# Tuning an antibody Fv against an Hpt domain-containing protein

The target is an Hpt domain-containing protein from Paucidesulfovibrio.

Target sequence: MGQRVDFDPDALMQNLEYDRELLCELLQAYVEDAPIRLAALTSSVENDEPGGVVTAAHSLKGMSSVIRVNGLEQQALELEMAGRDGDMDKIRTLFSTFQHDLERVLVQAREYLATN

Starting Fv, numbered sequentially along each chain: VH: EVQLQESGPSLVKPSQTLSLTCSVTGDSIDNGRWSWIRKFPGNKLEYMGYIFGDLLTLYHPSLKSRISITRDTSKNQHYLQLSSVTTEDTATYYCANLAKDYWGEGTLVTVSA VL: DIVLTQSPATLSVTPGDSVSLSCRASQSVSNKLHWYQQKSHESPRLLIKYASTLESGIPSRFSGSGSGTDFTLSINSVETEDFGMYFCQQRHRSLFTFGGGTKLEIK

This is the structural model for those sequences.
């Protein structure tokens, strides 16, 4: 059983020099854009397009890094590498966990925005 | 050692687009607030704006209609474009990451007919 | 926009003098006020962060004080390398702003 992937607003605040306005703007952009990139990744997985997996995973890796969710960043890196290898079986295995964890982080980000 | 270096034209004609490149070595631009700042004749500093990842940009309201800040992580560069320049845009332009106290050397851009 | 007003615009001193530079904000910036030095032909250099915290490598003759709207940079016993421009900067709002600067020059 893997370790739970969570959004940590305190870690992000420290990285942003305690700029709450910036933190909320970054989270708003994330909750708007990450679902779009996840849909692109999902399509590439469904259509057996490892090149599309590389592109979408690379983008989601960067977005996860910006909001300091190391677990998602690592999973996106693994998806990107599997895509470069053309290994669709590994991609499908990694994708299931990644989709679940990303959706969990989205809920947490939206909850933070609703209360701050 | 981290270095930021601005490059681009030193002379631009009014109504043209000013395009500058910030090349970063010794650190990654993947995260953080990567900014452009300019210093006018008379020593006034203006914070022009920033890019944060591919996720967020912020621009000075007076520049919002004509400024664009973009990046290319494969080259570890970020860019300033300022359209429709006038002589009032004559300044020394710096790229910076203020949180880390990284500053480029600055590049003087003169807007003149 | 948060406006930062620095005074005086120019301060003429003899090396060895002690001086204070003022920065006033148009609204509270809490402690998110920083001080920069810029010498001729150089990029700005951070001196003081968060109103009063000395940046690593900056001589102890520099100090900062204040909070909210009124801030002071102090230099005890000015040295010849201290002449140049001094700017305050706020990072309380995402659109950072700079003060108009104080020129410290030799009398």
């Amino acid at each position: 059983m893997g370790q739970r992937v969570d959004f940590d607003p305190d870690a992000l605040m420290q990285n942003l020099e305690y700029d709450r306005e910036l933190l909320c703007e970054l989270l708003q952009a994330y909750v708007e854009d990450a679902p779009i990139r996840l849909a692109a990744l999902t399509s590439s997985v469904e259509n057996d397009e490892p090149g599309g997996v590389v592109t979408a995973a690379h983008s989601l890796k960067g977005m996860s890094s910006v909001i300091r969710v190391n677990g998602l960043e690592q999973q996106a890196l693994e998806l990107e590498m599997a895509g470069r290898d053309g290994d669709m079986d590994k991609i499908r295995t990694l994708f299931s966990t990644f989709q679940h964890d990303l959706e969990r982080v989205l809920v947490q980000a939206r909850e933070y925005l609703a209360t701050n | 050692e981290v270095q930021l270096q601005e490059s681009g034209p030193s002379l631009v004609k009014p109504s043209q687009t000013l395009s500058l490149t910030c090349s970063v070595t010794g650190d990654s631009i993947d995260n953080g607030r990567w900014s452009w700042i300019r210093k006018f004749p008379g020593n006034k500093l203006e914070y022009m704006g920033y890019i944060f990842g591919d996720l967020l940009t912020l621009y000075h309201p007076s520049l919002k209609s004509r400024i664009s800040i973009t990046r290319d992580t494969s080259k570890n560069q970020h860019y300033l474009q300022l359209s429709s320049v006038t002589t009032e845009d004559t300044a020394t332009y710096y790229c910076a990451n203020l949180a880390k106290d990284y500053w480029g050397e600055g590049t003087l851009v003169t807007v003149s007919a | 926009d948060i406006v930062l007003t620095q005074s005086p615009a120019t301060l003429s001193v003899t090396p060895g003098d002690s001086v204070s530079l003022s920065c006033r904000a148009s609204q509270s910036v809490s402690n998110k006020l920083h001080w920069y030095q810029q010498k001729s032909h150089e990029s700005p250099r951070l001196l003081i962060k968060y109103a009063s915290t000395l940046e690593s490598g900056i001589p102890s003759r520099f100090s900062g004080s204040g909070s909210g709207t009124d801030f002071t940079l102090s230099i005890n016993s000015v040295e010849t390398e201290d002449f140049g421009m001094y700017f305050c900067q706020q990072r309380h709002r995402s659109l950072f702003t700079f003060g108009g600067g104080t020129k410290l020059e030799i009398k």

Every structure and every effect on binding described here comes from computation, not from experiment.

## Mutant 1: VH L55I and L58Y

With VH L55I and L58Y, both in CDR-H2, predicted affinity falls, and the starting design remains the incumbent, the best design so far. VH L55 nestles among target L26, A29, Y30, M63 and V66, a hydrophobic patch formed by helices, while VH L58 only grazes target E25. The mutant cannot be placed reliably, so its contacts are unknown. Isoleucine branches closer to the backbone and may fit the patch less well, but the bulky new tyrosine could also be responsible.

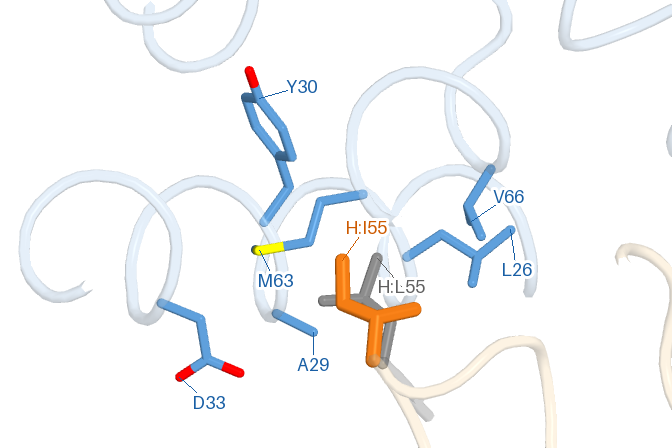
VH L55I, with the old side chain in gray, the new one in orange, and target L26, A29, Y30, D33, M63 and V66 in blue. Each close-up shows one of several predicted models, with close polar atoms joined by dashes; the description keeps to bonds found in a majority of the models.

## Mutant 2: VH Y50V

Predicted affinity falls when CDR-H2 takes the mutation VH Y50V. The incumbent's tyrosine rests against target L22, whereas the valine's contacts are uncertain. Valine is hydrophobic too, but it is probably too short to replace the ring against that leucine.

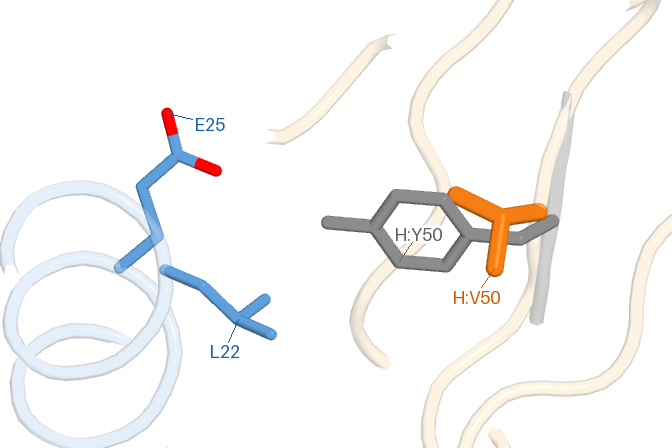
VH Y50V overlaid on the incumbent's pose, beside target L22 and E25.

## Mutant 3: VL S94E

VL S94E puts an acid into CDR-L3, and predicted affinity falls. VL S94 hydrogen-bonds to target E21 through its backbone. Glutamate could in principle keep that bond, but it brings negative charge toward target D19, E21 and E25. Repulsion is plausible, though there is no dependable model of the mutant complex to support it.

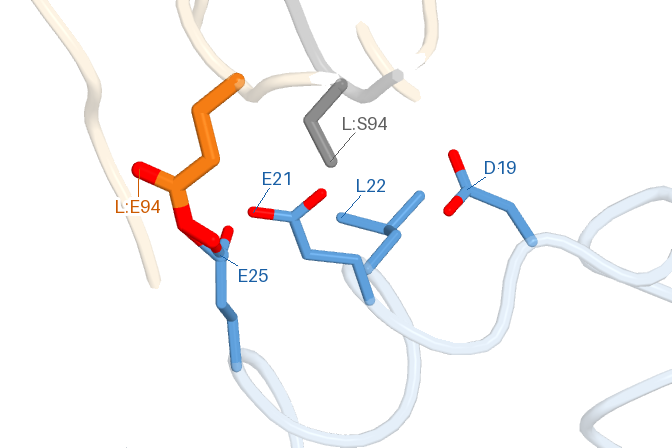
VL S94E near target D19, E21, L22 and E25.

## Mutant 4: VH D30Y and VL Y50F

Pairing VH D30Y in CDR-H1 with VL Y50F in CDR-L2 makes predicted affinity fall. Both original residues are peripheral: VH D30 brushes target V66, and VL Y50 brushes target E17. These faint contacts do not explain the loss, and the mutant's placement is unresolved.

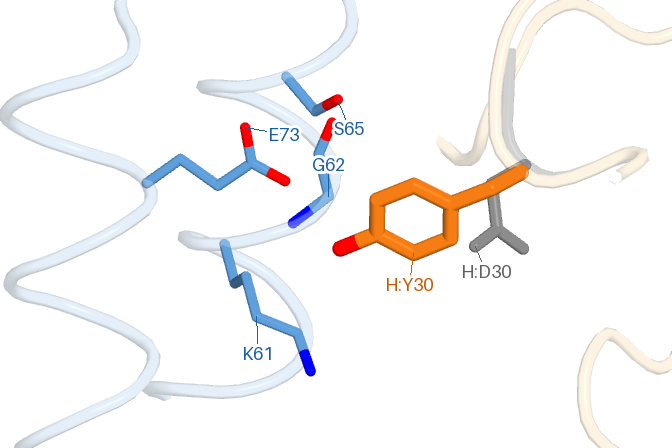
VH D30Y with target K61, G62, S65 and E73.

## Mutant 5: VH R33L

For VH R33L in CDR-H1, predicted affinity falls. The arginine forms a salt bridge with target D19 and also lies against target L22, suiting a spot where charged and nonpolar surfaces meet. Leucine's contacts cannot be assigned, but it has no charge to pair with the aspartate, which likely accounts for the loss.

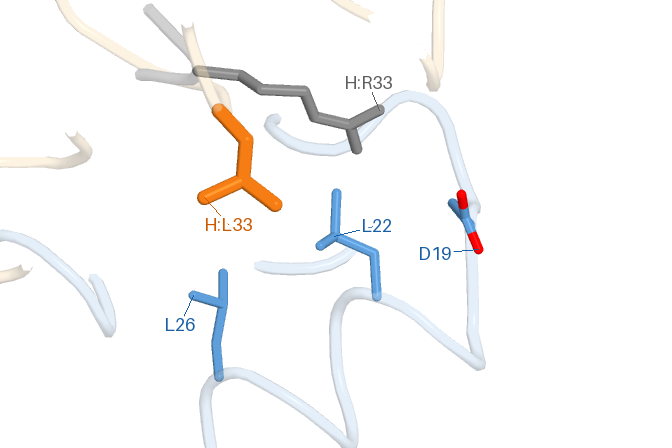
VH R33L alongside target D19, L22 and L26.

## Mutant 6: VH F52T and VL S94P

This mutant combines VH F52T in CDR-H2 with VL S94P, and its predicted affinity falls. In the incumbent, VH F52 sits among target L16, L22, L26 and V66. Threonine would fill much less of that hydrophobic hollow, while proline removes a backbone NH and constrains the VL loop that bonds to target E21. Either could hurt, and no clear binding geometry emerges.

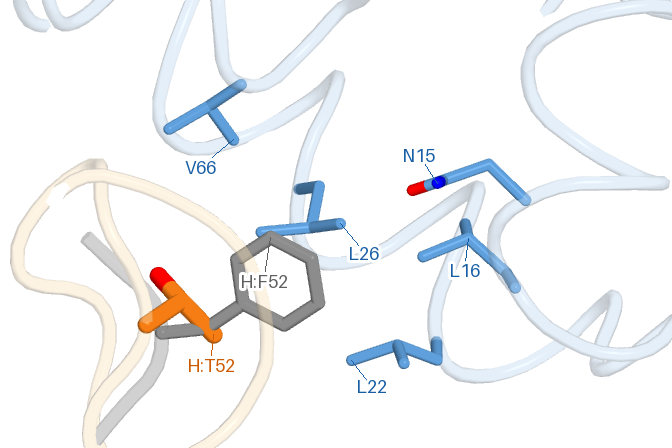
VH F52T superposed on the incumbent's pose, with target N15, L16, L22, L26 and V66.

## Mutant 7: VL R93H

Predicted affinity falls with VL R93H in CDR-L3. The arginine makes only marginal contact with target E21, and the histidine's position is uncertain. A long, positive side chain may complement this acidic edge even without close contact, something the shorter, mostly neutral histidine would do poorly.

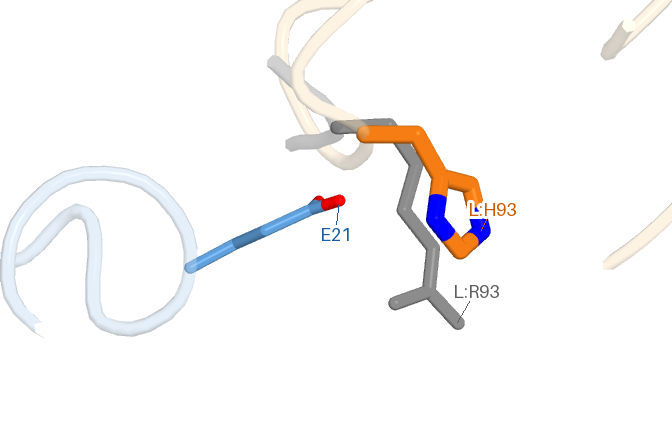
VL R93H next to target E21.

## Mutant 8: VH F52Y and VL R93K

Together, VH F52Y and VL R93K leave predicted affinity about level, and the incumbent stays. Tyrosine meets target L16, L22, L26 and V66 as phenylalanine does, and lysine skims target E21 like arginine. Keeping the ring and the positive charge appears to be tolerated, although opposing effects could be cancelling.

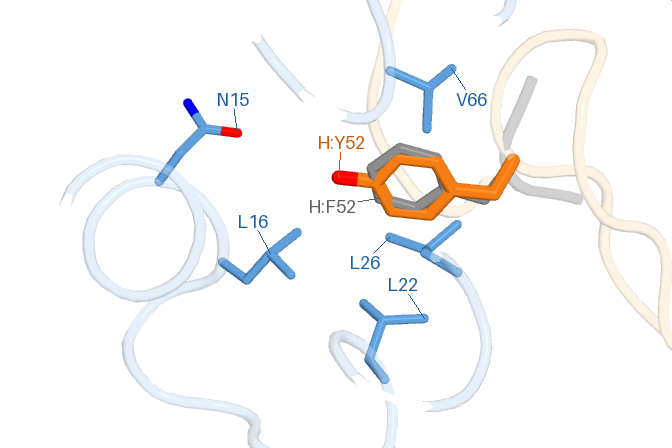
VH F52Y among target N15, L16, L22, L26 and V66.

## Mutant 9: VH Y50H

When VH Y50H replaces tyrosine with a smaller ring, predicted affinity falls. The prediction is too uncertain to show whether contact with target L22 survives. Taken with the valine result, this suggests that the leucine is best matched by a broad, nonpolar ring face, which the more polar histidine lacks.

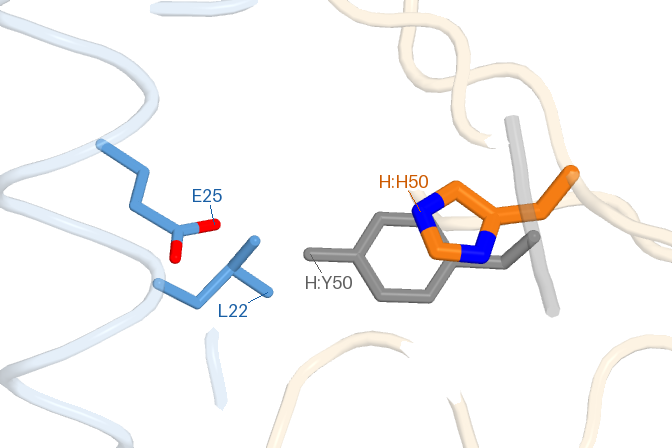
VH Y50H beside target L22 and E25.

## Mutant 10: VH R33T and F52H

With VH R33T and F52H, predicted affinity falls steeply. Threonine cannot reproduce the salt bridge to target D19, and histidine is a more polar partner for target L16, L22, L26 and V66. The mutant has no trustworthy pose. Weakening a charge pair and a hydrophobic contact at once may explain the large loss, but their shares cannot be separated.

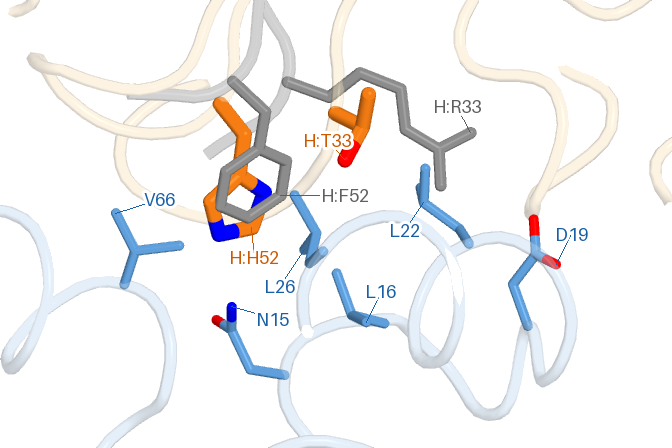
VH R33T and F52H with target N15, L16, D19, L22, L26 and V66.

## Mutant 11: VH N31V

VH N31V alters CDR-H1, and predicted affinity falls. The asparagine lies against target S65 and hydrogen-bonds both to it and to the backbone of target V66. Where valine would sit is unclear, but its side chain can form neither bond, so this position seems to need a polar group.

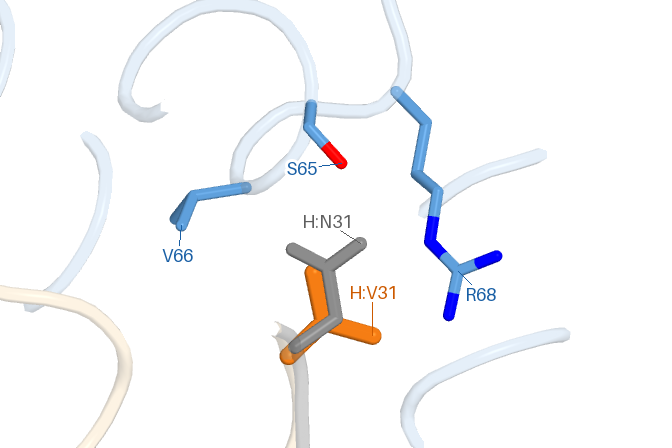
VH N31V near target S65, V66 and R68.

## Mutant 12: VH L56I

Predicted affinity falls on introducing VH L56I into CDR-H2. The leucine presses against target E25 and L26 on a helix surface, while the isoleucine's contacts remain undetermined. Because the two residues are isomers of similar hydrophobicity, shape is the likely cause: branching next to the backbone may disturb the fit or the loop.

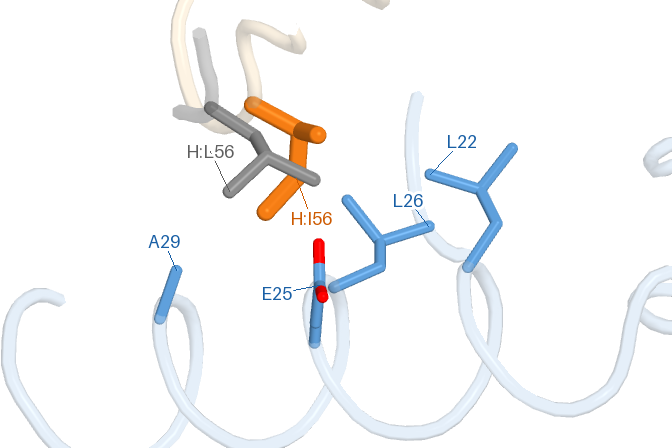
VH L56I with target L22, E25, L26 and A29.

## Mutant 13: VH A99N

With VH A99N in CDR-H3, predicted affinity rises, and this mutant becomes the incumbent. Asparagine, like alanine, scarcely reaches target E17, so its own contacts do not explain the gain. Elsewhere, VH Y50 acquires a hydrogen bond to target E25, which may reflect a small shift in how the Fv sits.

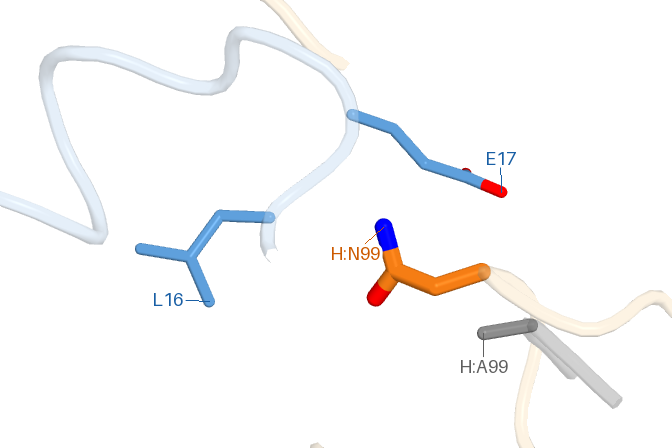
VH A99N beside target L16 and E17.

## Mutant 14: VH G32Q and D54A

Adding VH G32Q in CDR-H1 and D54A in CDR-H2 makes predicted affinity rise, and both join VH A99N in the incumbent. VH position 32 has no persistent target contact before or after. VH D54 has none either, but its replacement settles against target G62, where the absence of a side chain leaves room for a methyl group. Removing an acid may also help against this acidic target, although neither mutation is tested alone.

Elsewhere, VH N31 gains a hydrogen bond to the backbone of target S65, VH N99 gains one to target D19, and VL K32 comes to rest against target E21. VL S94 loses its hydrogen bonds to target E21 and E25.

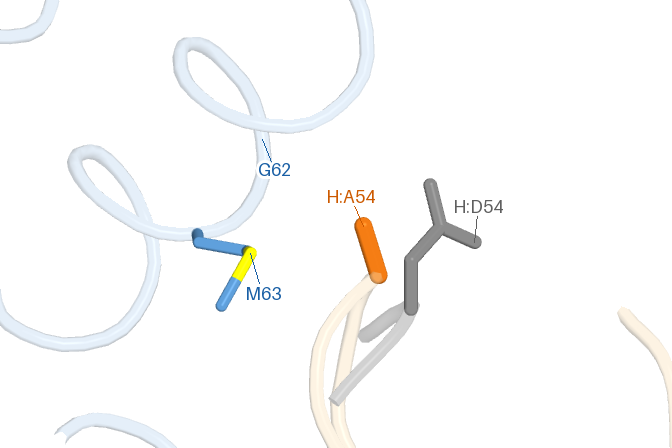
VH D54A next to target G62 and M63.

## Mutant 15: VH N99A

VH N99A restores the original alanine, and predicted affinity falls, so the incumbent keeps asparagine. The hydrogen bond to target D19 gives way to a glancing contact with target E17. VL K32 also loses its packing and salt bridge with target E21, while VL S94 regains a hydrogen bond to target E25. Asparagine is thus preferred in both backgrounds, but it bonds to target D19 in only one, so that bond is probably not the whole reason.

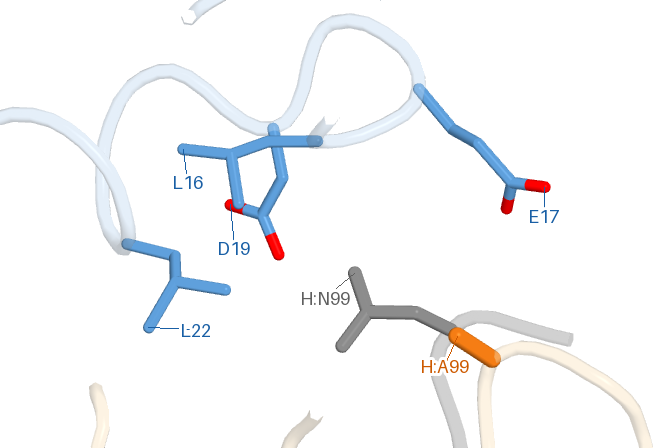
VH N99A with target L16, E17, D19 and L22.

## Mutant 16: VH F52W and VL K32G

Combining VH F52W with VL K32G in CDR-L1 makes predicted affinity fall sharply, and neither mutation is kept. Tryptophan may be too large for the hollow lined by target L16, L22, L26 and V66. Glycine removes the lysine side chain that leans on target E21 and pairs with its charge. The complex cannot be modelled with confidence, and either mutation could dominate.

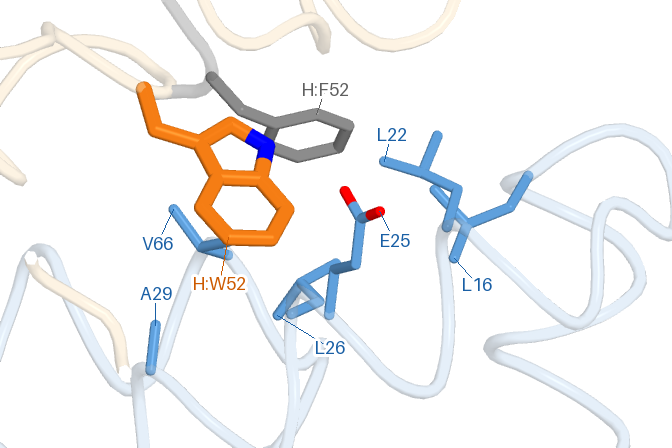
VH F52W among target L16, L22, E25, L26, A29 and V66.

## Mutant 17: VH Y50F

When VH Y50F removes the tyrosine hydroxyl, predicted affinity rises, giving a new incumbent. The hydrogen bond to target E25 is replaced by ring packing against target L22. This agrees with the valine and histidine results, obtained in the starting background: a large nonpolar ring seems to matter more here than a polar group. The gain comes even though VH N99 loses its bond to target D19 and VL K32 loses its packing and salt bridge with target E21.

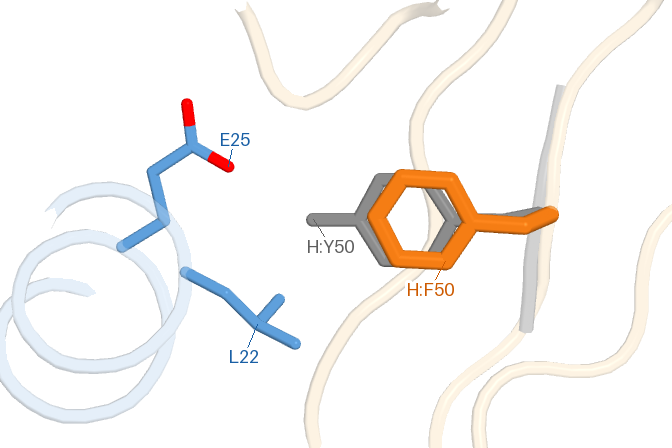
VH Y50F beside target L22 and E25.

## The resulting design

Mutant 17 is the best design overall, with a confidently modelled interface and predicted affinity far above that of the start. It carries VH G32Q, Y50F, D54A and A99N, with VL unchanged.

Final Fv: VH: EVQLQESGPSLVKPSQTLSLTCSVTGDSIDNQRWSWIRKFPGNKLEYMGFIFGALLTLYHPSLKSRISITRDTSKNQHYLQLSSVTTEDTATYYCANLNKDYWGEGTLVTVSA VL: DIVLTQSPATLSVTPGDSVSLSCRASQSVSNKLHWYQQKSHESPRLLIKYASTLESGIPSRFSGSGSGTDFTLSINSVETEDFGMYFCQQRHRSLFTFGGGTKLEIK

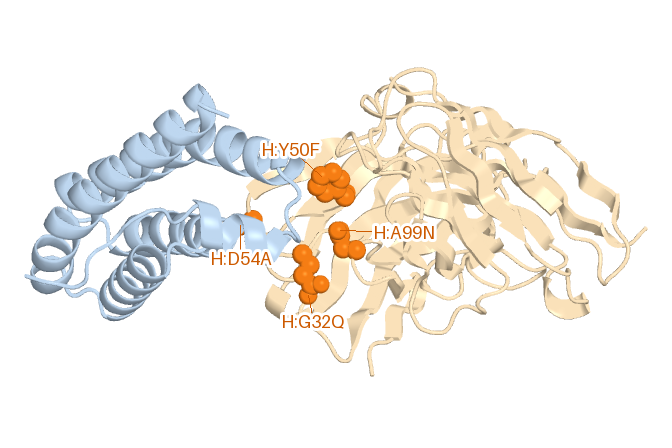
The whole final complex, with the target in pale blue, the Fv in pale orange, and side chains that differ from the start as orange spheres.

## What this target wants from a binder

The predictions favor a hydrophobic CDR-H2 shaped to the target's helices. VH F50 covers target L22, and VH F52 fits among target L16, L22, L26 and V66, where tyrosine also appears acceptable. VH L55 meets target L26, A29, Y30, M63 and V66, while VH L56 lies along target E25 and L26. A small alanine at VH 54, facing target G62, is favored in combination with VH Q32.

Around this core, the preferred side chains are polar: VH R33 to pair with target D19, VH N31 to hydrogen-bond with target S65, and VH N99, whose benefit no consistent contact explains. Near target E21 and E25, the models favor a positive residue at VL 93 and serine at VL 94.

Single mutations argue against valine or histidine at VH 50, isoleucine at VH 56, nonpolar replacements at VH 31, 33 and 99, histidine at VL 93 and glutamate at VL 94. Threonine, histidine or tryptophan at VH 52, isoleucine at VH 55 and glycine at VL 32 also look unfavorable, though less certainly, because each appears only alongside another mutation.